Target: DUF3830 family protein.

Target sequence: MKLRMNVAGEPVCLIEVWEDKVPNLARELRAKLPMKSVLQHGKLIGDMVFFTMPIVAPWENKYKTEEVGKLRREKYGKATGSVCFYSPRQQFCVVYGDDTAEEPLPISYIGEVVEGSLQLRVTGLETWFDQGRVVELEIVD

Starting minibinder sequence: SEEMRWYLLAINDDAGMIIDAVERYFKFVNSDDEDEDPEEKARRAAIFKKRIELSFGLFGRLLKRFYRLFLA

Backbone model:
Amino acid sequence: MKLRMNVAGEPVCLIEVWEDKVPNLARELRAKLPMKSVLQHGKLIGDMVFFTMPIVAPWENKYKTEEVGKLRREKYGKATGSVCFYSPRQQFCVVYGDDTAEEPLPISYIGEVVEGSLQLRVTGLETWFDQGRVVELEIVD
Amino acid sequence: SEEMRWYLLAINDDAGMIIDAVERYFKFVNSDDEDEDPEEKARRAAIFKKRIELSFGLFGRLLKRFYRLFLA
């Protein structure tokens, strides 16, 4: 499943969600997208932006946040581009840079950024100063 | 309005994240893990505390944006 994330009406990145690893979340996304929310900086986690969705899904493809960062650094040499879902707060989370918290918090590792990493980094850095811009998530073919 | 609801949900969520982070911080600082390097623990605690401090500033910016958009 491919998603486009737009911020303030402008395309930012394409995200691949691994439907085989997160089937319940994928079903909810197909039922509820497109949707709009408020983009926030995940300063407590590091170089991450997130937004809340009206989507309830169980933990799927469950890791600790520190494990996701480690896996990505081993595979790609950087943490950037991981996409996760935090079920208790219904948060869709996108890592835009390499400074991430090493914490044992549970997370669903749901996918990755496949295009637009540079624009995502710009968007993430801007969110430090422009908290609360409208974000849109939509399915693309 | 629906847009106002998005912001109210975001504000509520951000407050909850700060509360949870403060609880995790004190649980981390007060843990008695004999295998943990004290200098590394102190370094991680300082970073964690700094991130919490920054999060109060960003929470304030979100509140100001809400007020400016809907109450001003």

All structures and outcomes here were computed, and none was confirmed by experiment.

W6Q and D13E, when placed in the starting design, shifted predicted binding unfavorably. Binder Trp6 had rested against target Lys36, while binder Asp13 had formed a salt bridge with target Arg89 and hydrogen bonds to Thr52 and Gln91. The mutant could not be placed reliably on the target, and neither change could be blamed alone. The starting design remained the running best.

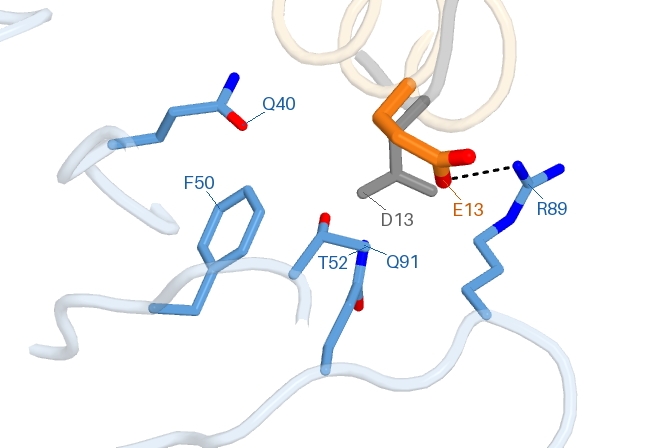
D13E near target Thr52, Arg89 and Gln91, with the old side chain in gray, the new one in orange and target residues in blue. These views use one predicted model apiece and draw its polar contacts as dashes; the text goes by what most predictions agree on, which may be fewer bonds.

Status of E3H with Y7R: predicted affinity fell far below the running best. Binder Glu3 had only grazed target Val134, whereas binder Tyr7 had packed against target Val38 and Gly132 and hydrogen-bonded to the latter's backbone. Losing the ring seemed the likelier cause, but the changes came together and the new pose was uncertain.

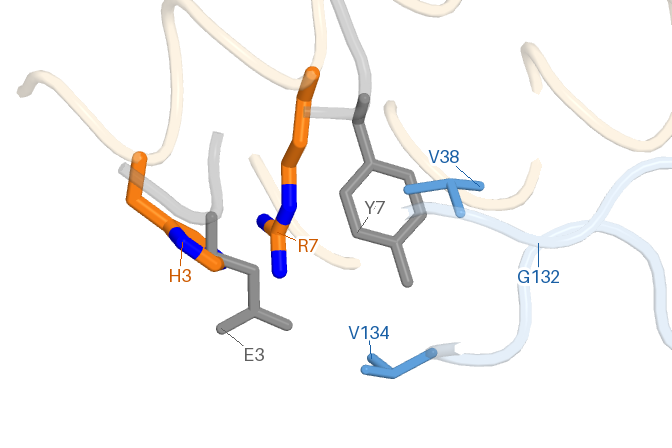
Y7R and E3H, overlaid on the earlier pose, near target Val38, Gly132 and Val134.

The change K27E made the binder's modelled hold neither appreciably tighter nor looser. Neither lysine nor glutamate kept a lasting contact with the target, which probably explains why reversing the charge mattered so little. It was not carried forward.

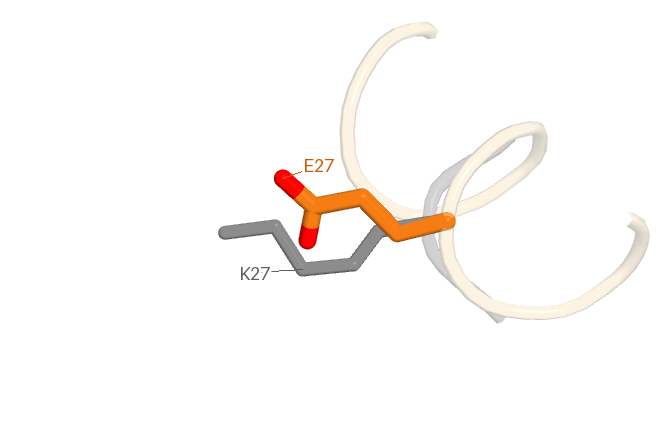
K27E, with no target residue near enough to be drawn.

With Y7N and M17Y, predicted binding weakened sharply. Asparagine removed the ring that had covered target Val38, and tyrosine replaced a flexible methionine lying against target Leu44 and Phe50. Either could have disturbed nonpolar packing, but no dependable pose emerged to show how.

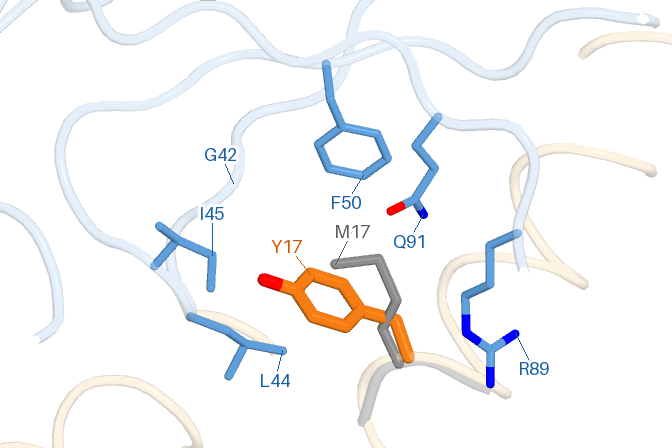
M17Y, overlaid on the earlier pose, near target Gly42, Leu44 and Phe50.

For W6Q with R65Y, the predicted outcome was a large loss of affinity. Binder Arg65, on the second helix, had formed a salt bridge with target Asp130, hydrogen-bonded to the Gln131 backbone and lain along Gly132 and Arg133. Tyrosine cannot supply that charge, although the loss of binder Trp6 may also have mattered. The mutant's placement was unresolved.

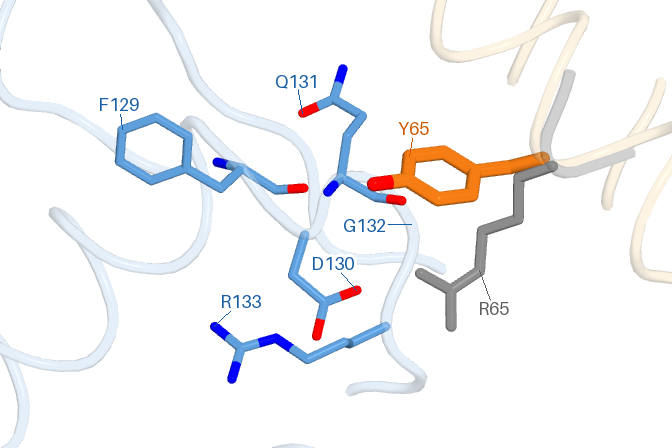
R65Y, overlaid on the earlier pose, near target Asp130, Gln131, Gly132 and Arg133.

M4R and G57Q, when placed in the running best, shifted predicted binding favorably. Neither position touched the target steadily before or after, though binder Arg51 gained a hydrogen bond to the backbone of target Lys43. Direct contacts therefore did not explain the gain. Replacing a flexible glycine may have steadied the second helix, but neither change was tested alone. This mutant became the running best.

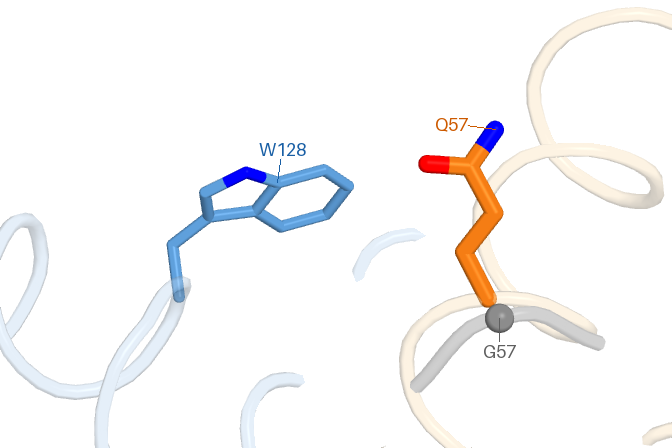
G57Q near target Trp128.

Status of G16L: computed affinity diminished versus the running best. The backbone of binder Gly16 had hydrogen-bonded to target Arg89, which leucine only brushed. Binder Asp13 also lost its hydrogen bond to target Thr52, as did binder Arg51 to target Lys43. The added bulk may have nudged the first helix out of its close fit.

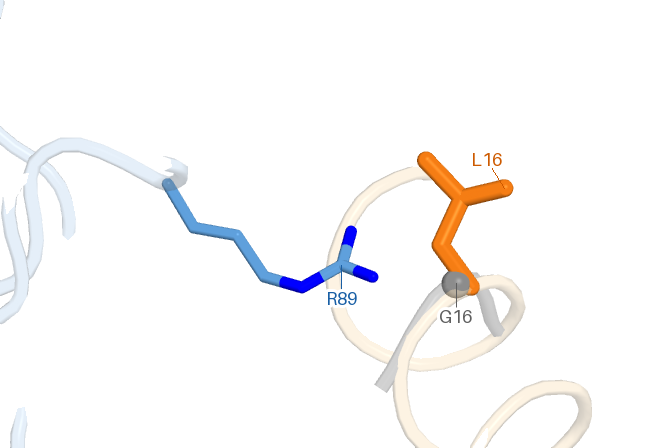
G16L near target Arg89.

The change D13N left the modelled hold about as tight as before. Asparagine kept the hydrogen bond to target Thr52 but gave up the contacts with Gln91 and Arg89, including the salt bridge. A negative charge thus appeared dispensable at this position. The running best kept its aspartate.

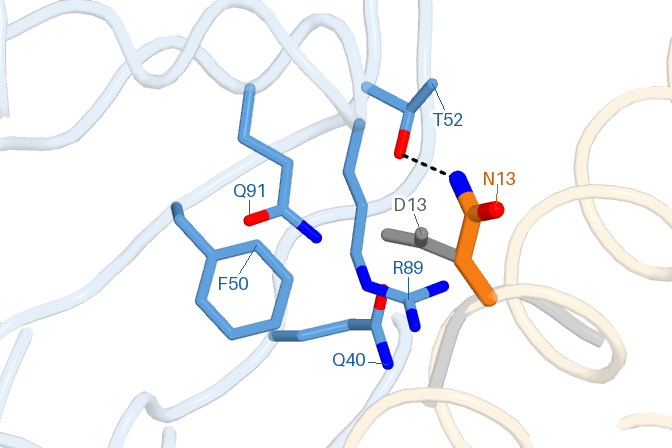
D13N near target Thr52, Arg89 and Gln91.

With F48M and L54Q, predicted binding weakened. Binder Phe48 had leaned on target Glu103, and methionine found no stable contact in its place. Binder Gln54 still lay against target Lys43 and Trp128, as leucine had. This pointed toward the missing aromatic ring without isolating it.

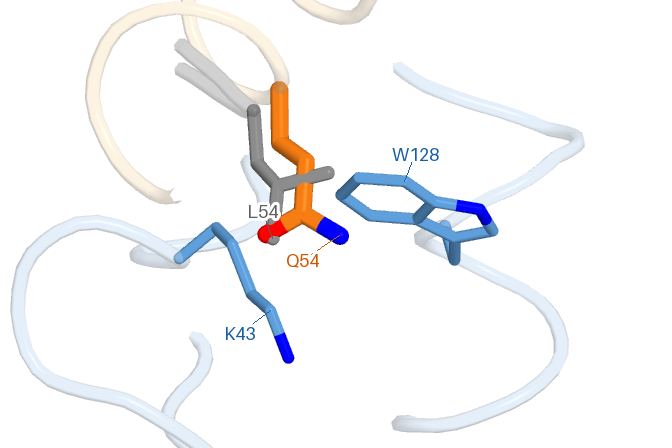
L54Q near target Lys43 and Trp128.

For A15G with G16L, the predicted outcome was a large loss of affinity. Binder position 15 had no lasting target contact in either form, and Leu16 again only skimmed target Arg89. Binder Asp20 lost its salt bridge to that arginine, and binder Arg51 its hydrogen bond to target Lys43. New contacts from binder Ala10 to target Gln40 and binder Ser55 to target Lys43 did not compensate. The drop exceeded that of G16L alone, perhaps because the new glycine loosened the helix.

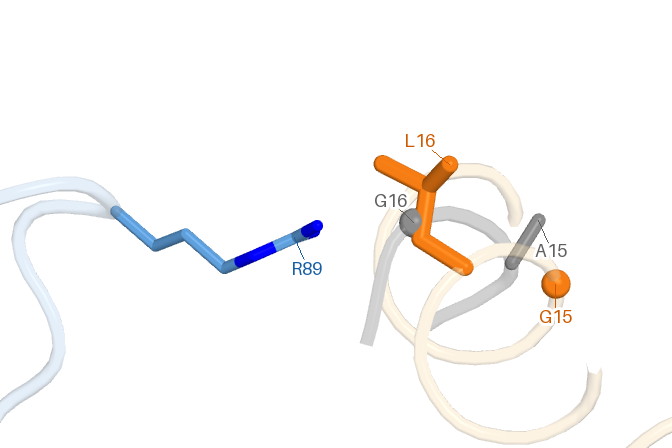
G16L and A15G near target Arg89.

D14Y, when placed in the running best, shifted predicted binding favorably. Binder Asp14, on the first helix, had scarcely reached target Gln40 and Gln131. Tyrosine packed against target Gln40 and Phe50 and hydrogen-bonded to the His41 backbone, suggesting that a large ring with a polar tip suited this underfilled spot. Binder Arg61 also gained contact with target Gln131, while the hydrogen bonds from binder Gly16 to target Arg89 and binder Arg51 to target Lys43 disappeared. D14Y joined M4R and G57Q in the running best.

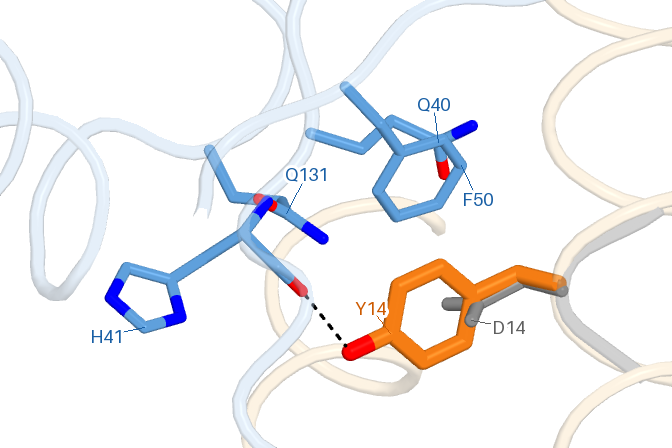
D14Y near target Gln40, His41, Phe50 and Gln131.

Status of R51P: predicted affinity was greatly diminished. Binder Arg51 had paired with target Asp99 and stretched along Leu44 and Ala101, of which proline retained only Leu44. Binder Arg24 also let go of target Glu103 and Leu105, although the backbone of binder Ala10 gained a hydrogen bond to target Gln40. Besides removing a charge, proline probably distorted the second helix.

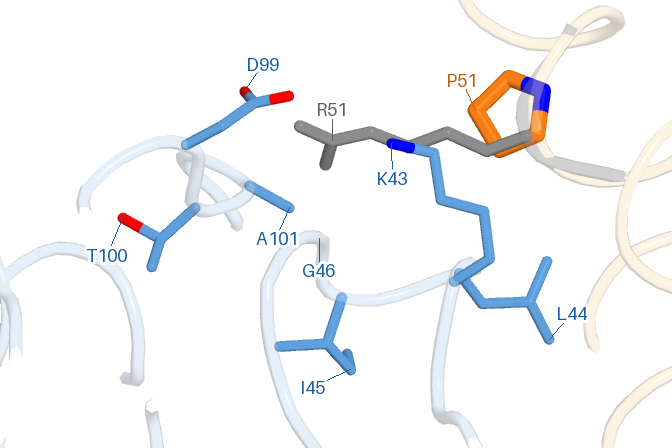
R51P near target Leu44, Asp99 and Ala101.

The change Y14S made the modelled hold much looser, and the mutant had no trustworthy pose. Serine keeps a hydroxyl but is presumably too short to reach the backbone of target His41 or to cover Gln40 and Phe50. Together with the earlier aspartate, this suggested that the site rewarded the tyrosine's size and reach.

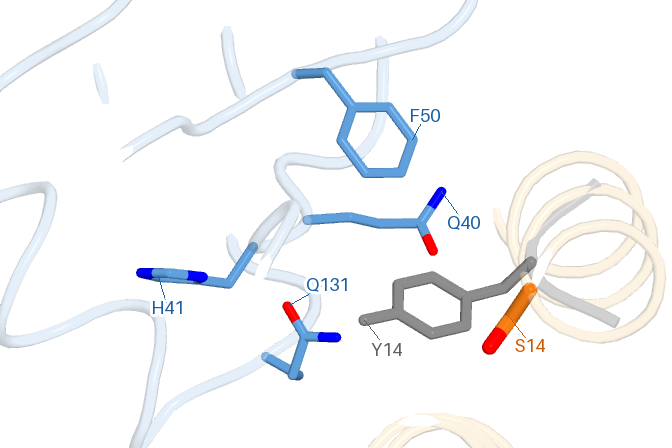
Y14S near target Gln40, His41 and Phe50.

With L54A, predicted binding held roughly steady. Alanine still touched target Lys43 and Trp128, and binder Gly16 regained its backbone hydrogen bond to target Arg89. The bulk of leucine seemed to add little here, though it stayed in the running best.

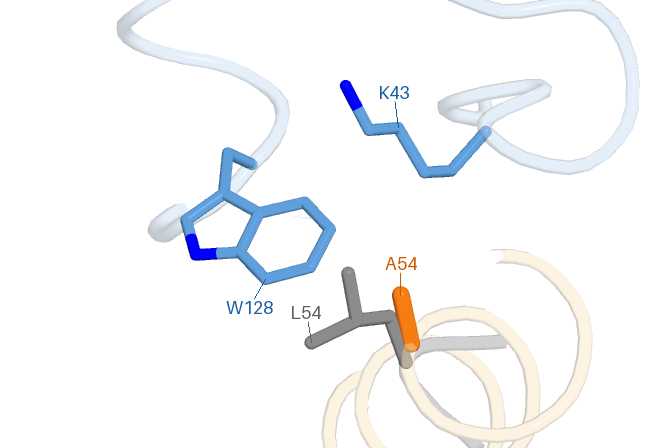
L54A near target Lys43 and Trp128.

For R51F, the predicted outcome was a loss of affinity. Phenylalanine settled against target Lys43, giving up the salt bridge to Asp99 and the packing on Leu44 and Ala101. A new backbone hydrogen bond from binder Ala10 to target Gln40 did not offset this. Both replacements suggested a preference for arginine's length and charge, with phenylalanine perhaps costing less than proline because it fits a helix better.

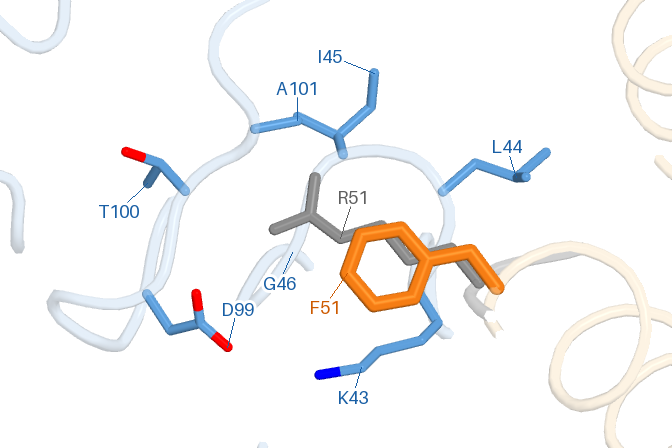
R51F near target Lys43, Leu44, Asp99 and Ala101.

D13T and L54Q, when placed in the running best, left predicted binding about where it was. Binder Thr13 kept the hydrogen bond to target Thr52 and the packing against Arg89 and Gln91, but lost the salt bridge and the Gln91 hydrogen bond. Binder Gln54 preserved the leucine's contacts, and binder Ala10 again bonded to target Gln40. Neither change was kept, but their tolerance made F48M the likelier cause of the earlier loss alongside L54Q.

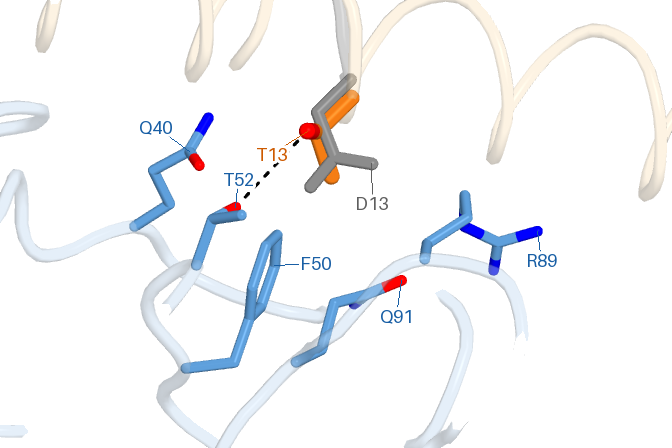
D13T near target Thr52, Arg89 and Gln91.

Status of F48N with L62A: computed affinity dropped far below the running best. Binder Phe48 and Leu62, widely separated on the second helix, had rested on target Glu103 and Gln131, respectively. Shrinking both may have left that helix poorly supported, but the pose was uncertain and their contributions could not be separated.

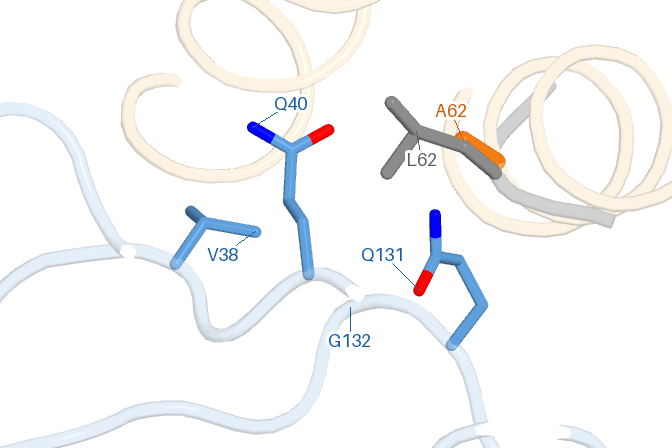
L62A, overlaid on the earlier pose, near target Val38, Gln40, Gln131 and Gly132.

The changes M17Y and R24F made the modelled hold much looser. Binder Tyr17 still met target Leu44 and Phe50 and added packing and a backbone hydrogen bond at Gly42, but no longer touched Arg89. Binder Phe24 merely rested on target Glu103, where arginine had formed a salt bridge and also reached Leu105. Binder Asp13 lost its contacts with target Arg89 and its hydrogen bond to Gln91. Both mutants carrying M17Y fared badly, possibly through crowding, but each included another change.

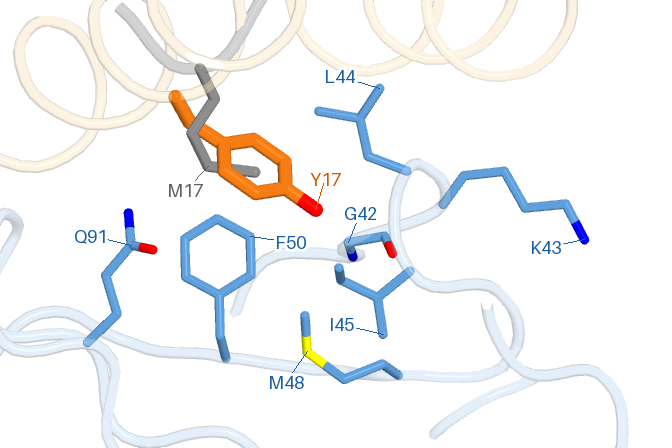
M17Y near target Gly42, Leu44, Phe50 and Gln91.

The best design overall carried M4R, D14Y and G57Q. It was predicted to bind far better than the start, with a confidently modelled interface.

Final sequence: SEERRWYLLAINDYAGMIIDAVERYFKFVNSDDEDEDPEEKARRAAIFKKRIELSFQLFGRLLKRFYRLFLA

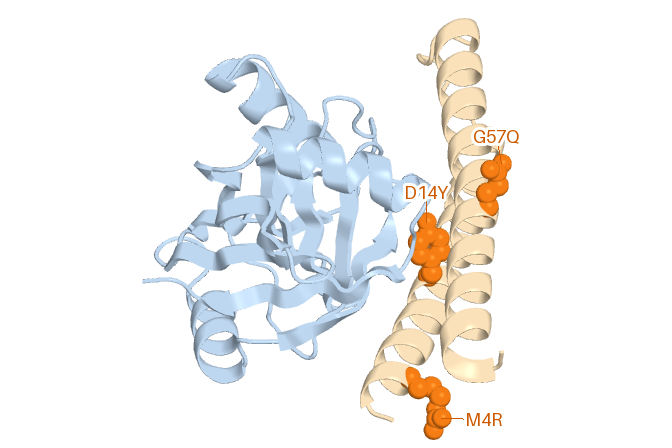
The whole final complex, with the target in pale blue, the binder in pale orange and the side chains changed by M4R, D14Y and G57Q as orange spheres.

On the binder's first helix, the predictions most clearly favored Tyr14, whose ring met target Gln40 and Phe50 and which hydrogen-bonded to the His41 backbone. Binder position 13 accepted short polar side chains that bonded to target Thr52, whether aspartate, asparagine or threonine. Paired changes gave less direct support for aromatic residues at binder positions 6 and 7, against target Lys36 and Val38, and for a flexible, nonpolar Met17 against target Leu44 and Phe50.

The target's acidic loop residues appeared to favor binder arginines: clearly Arg51 at target Asp99, and more tentatively Arg24 at target Glu103 and Arg65 at target Asp130. The binder's bulky, nonpolar Phe48 and Leu62 seemed worth keeping, as did Arg4 and Gln57 together, while positions 27 and 54 tolerated the changes tried. The predictions argued against leucine in place of binder Gly16, especially with glycine at 15, against small side chains at 14, and against phenylalanine or, above all, proline at 51.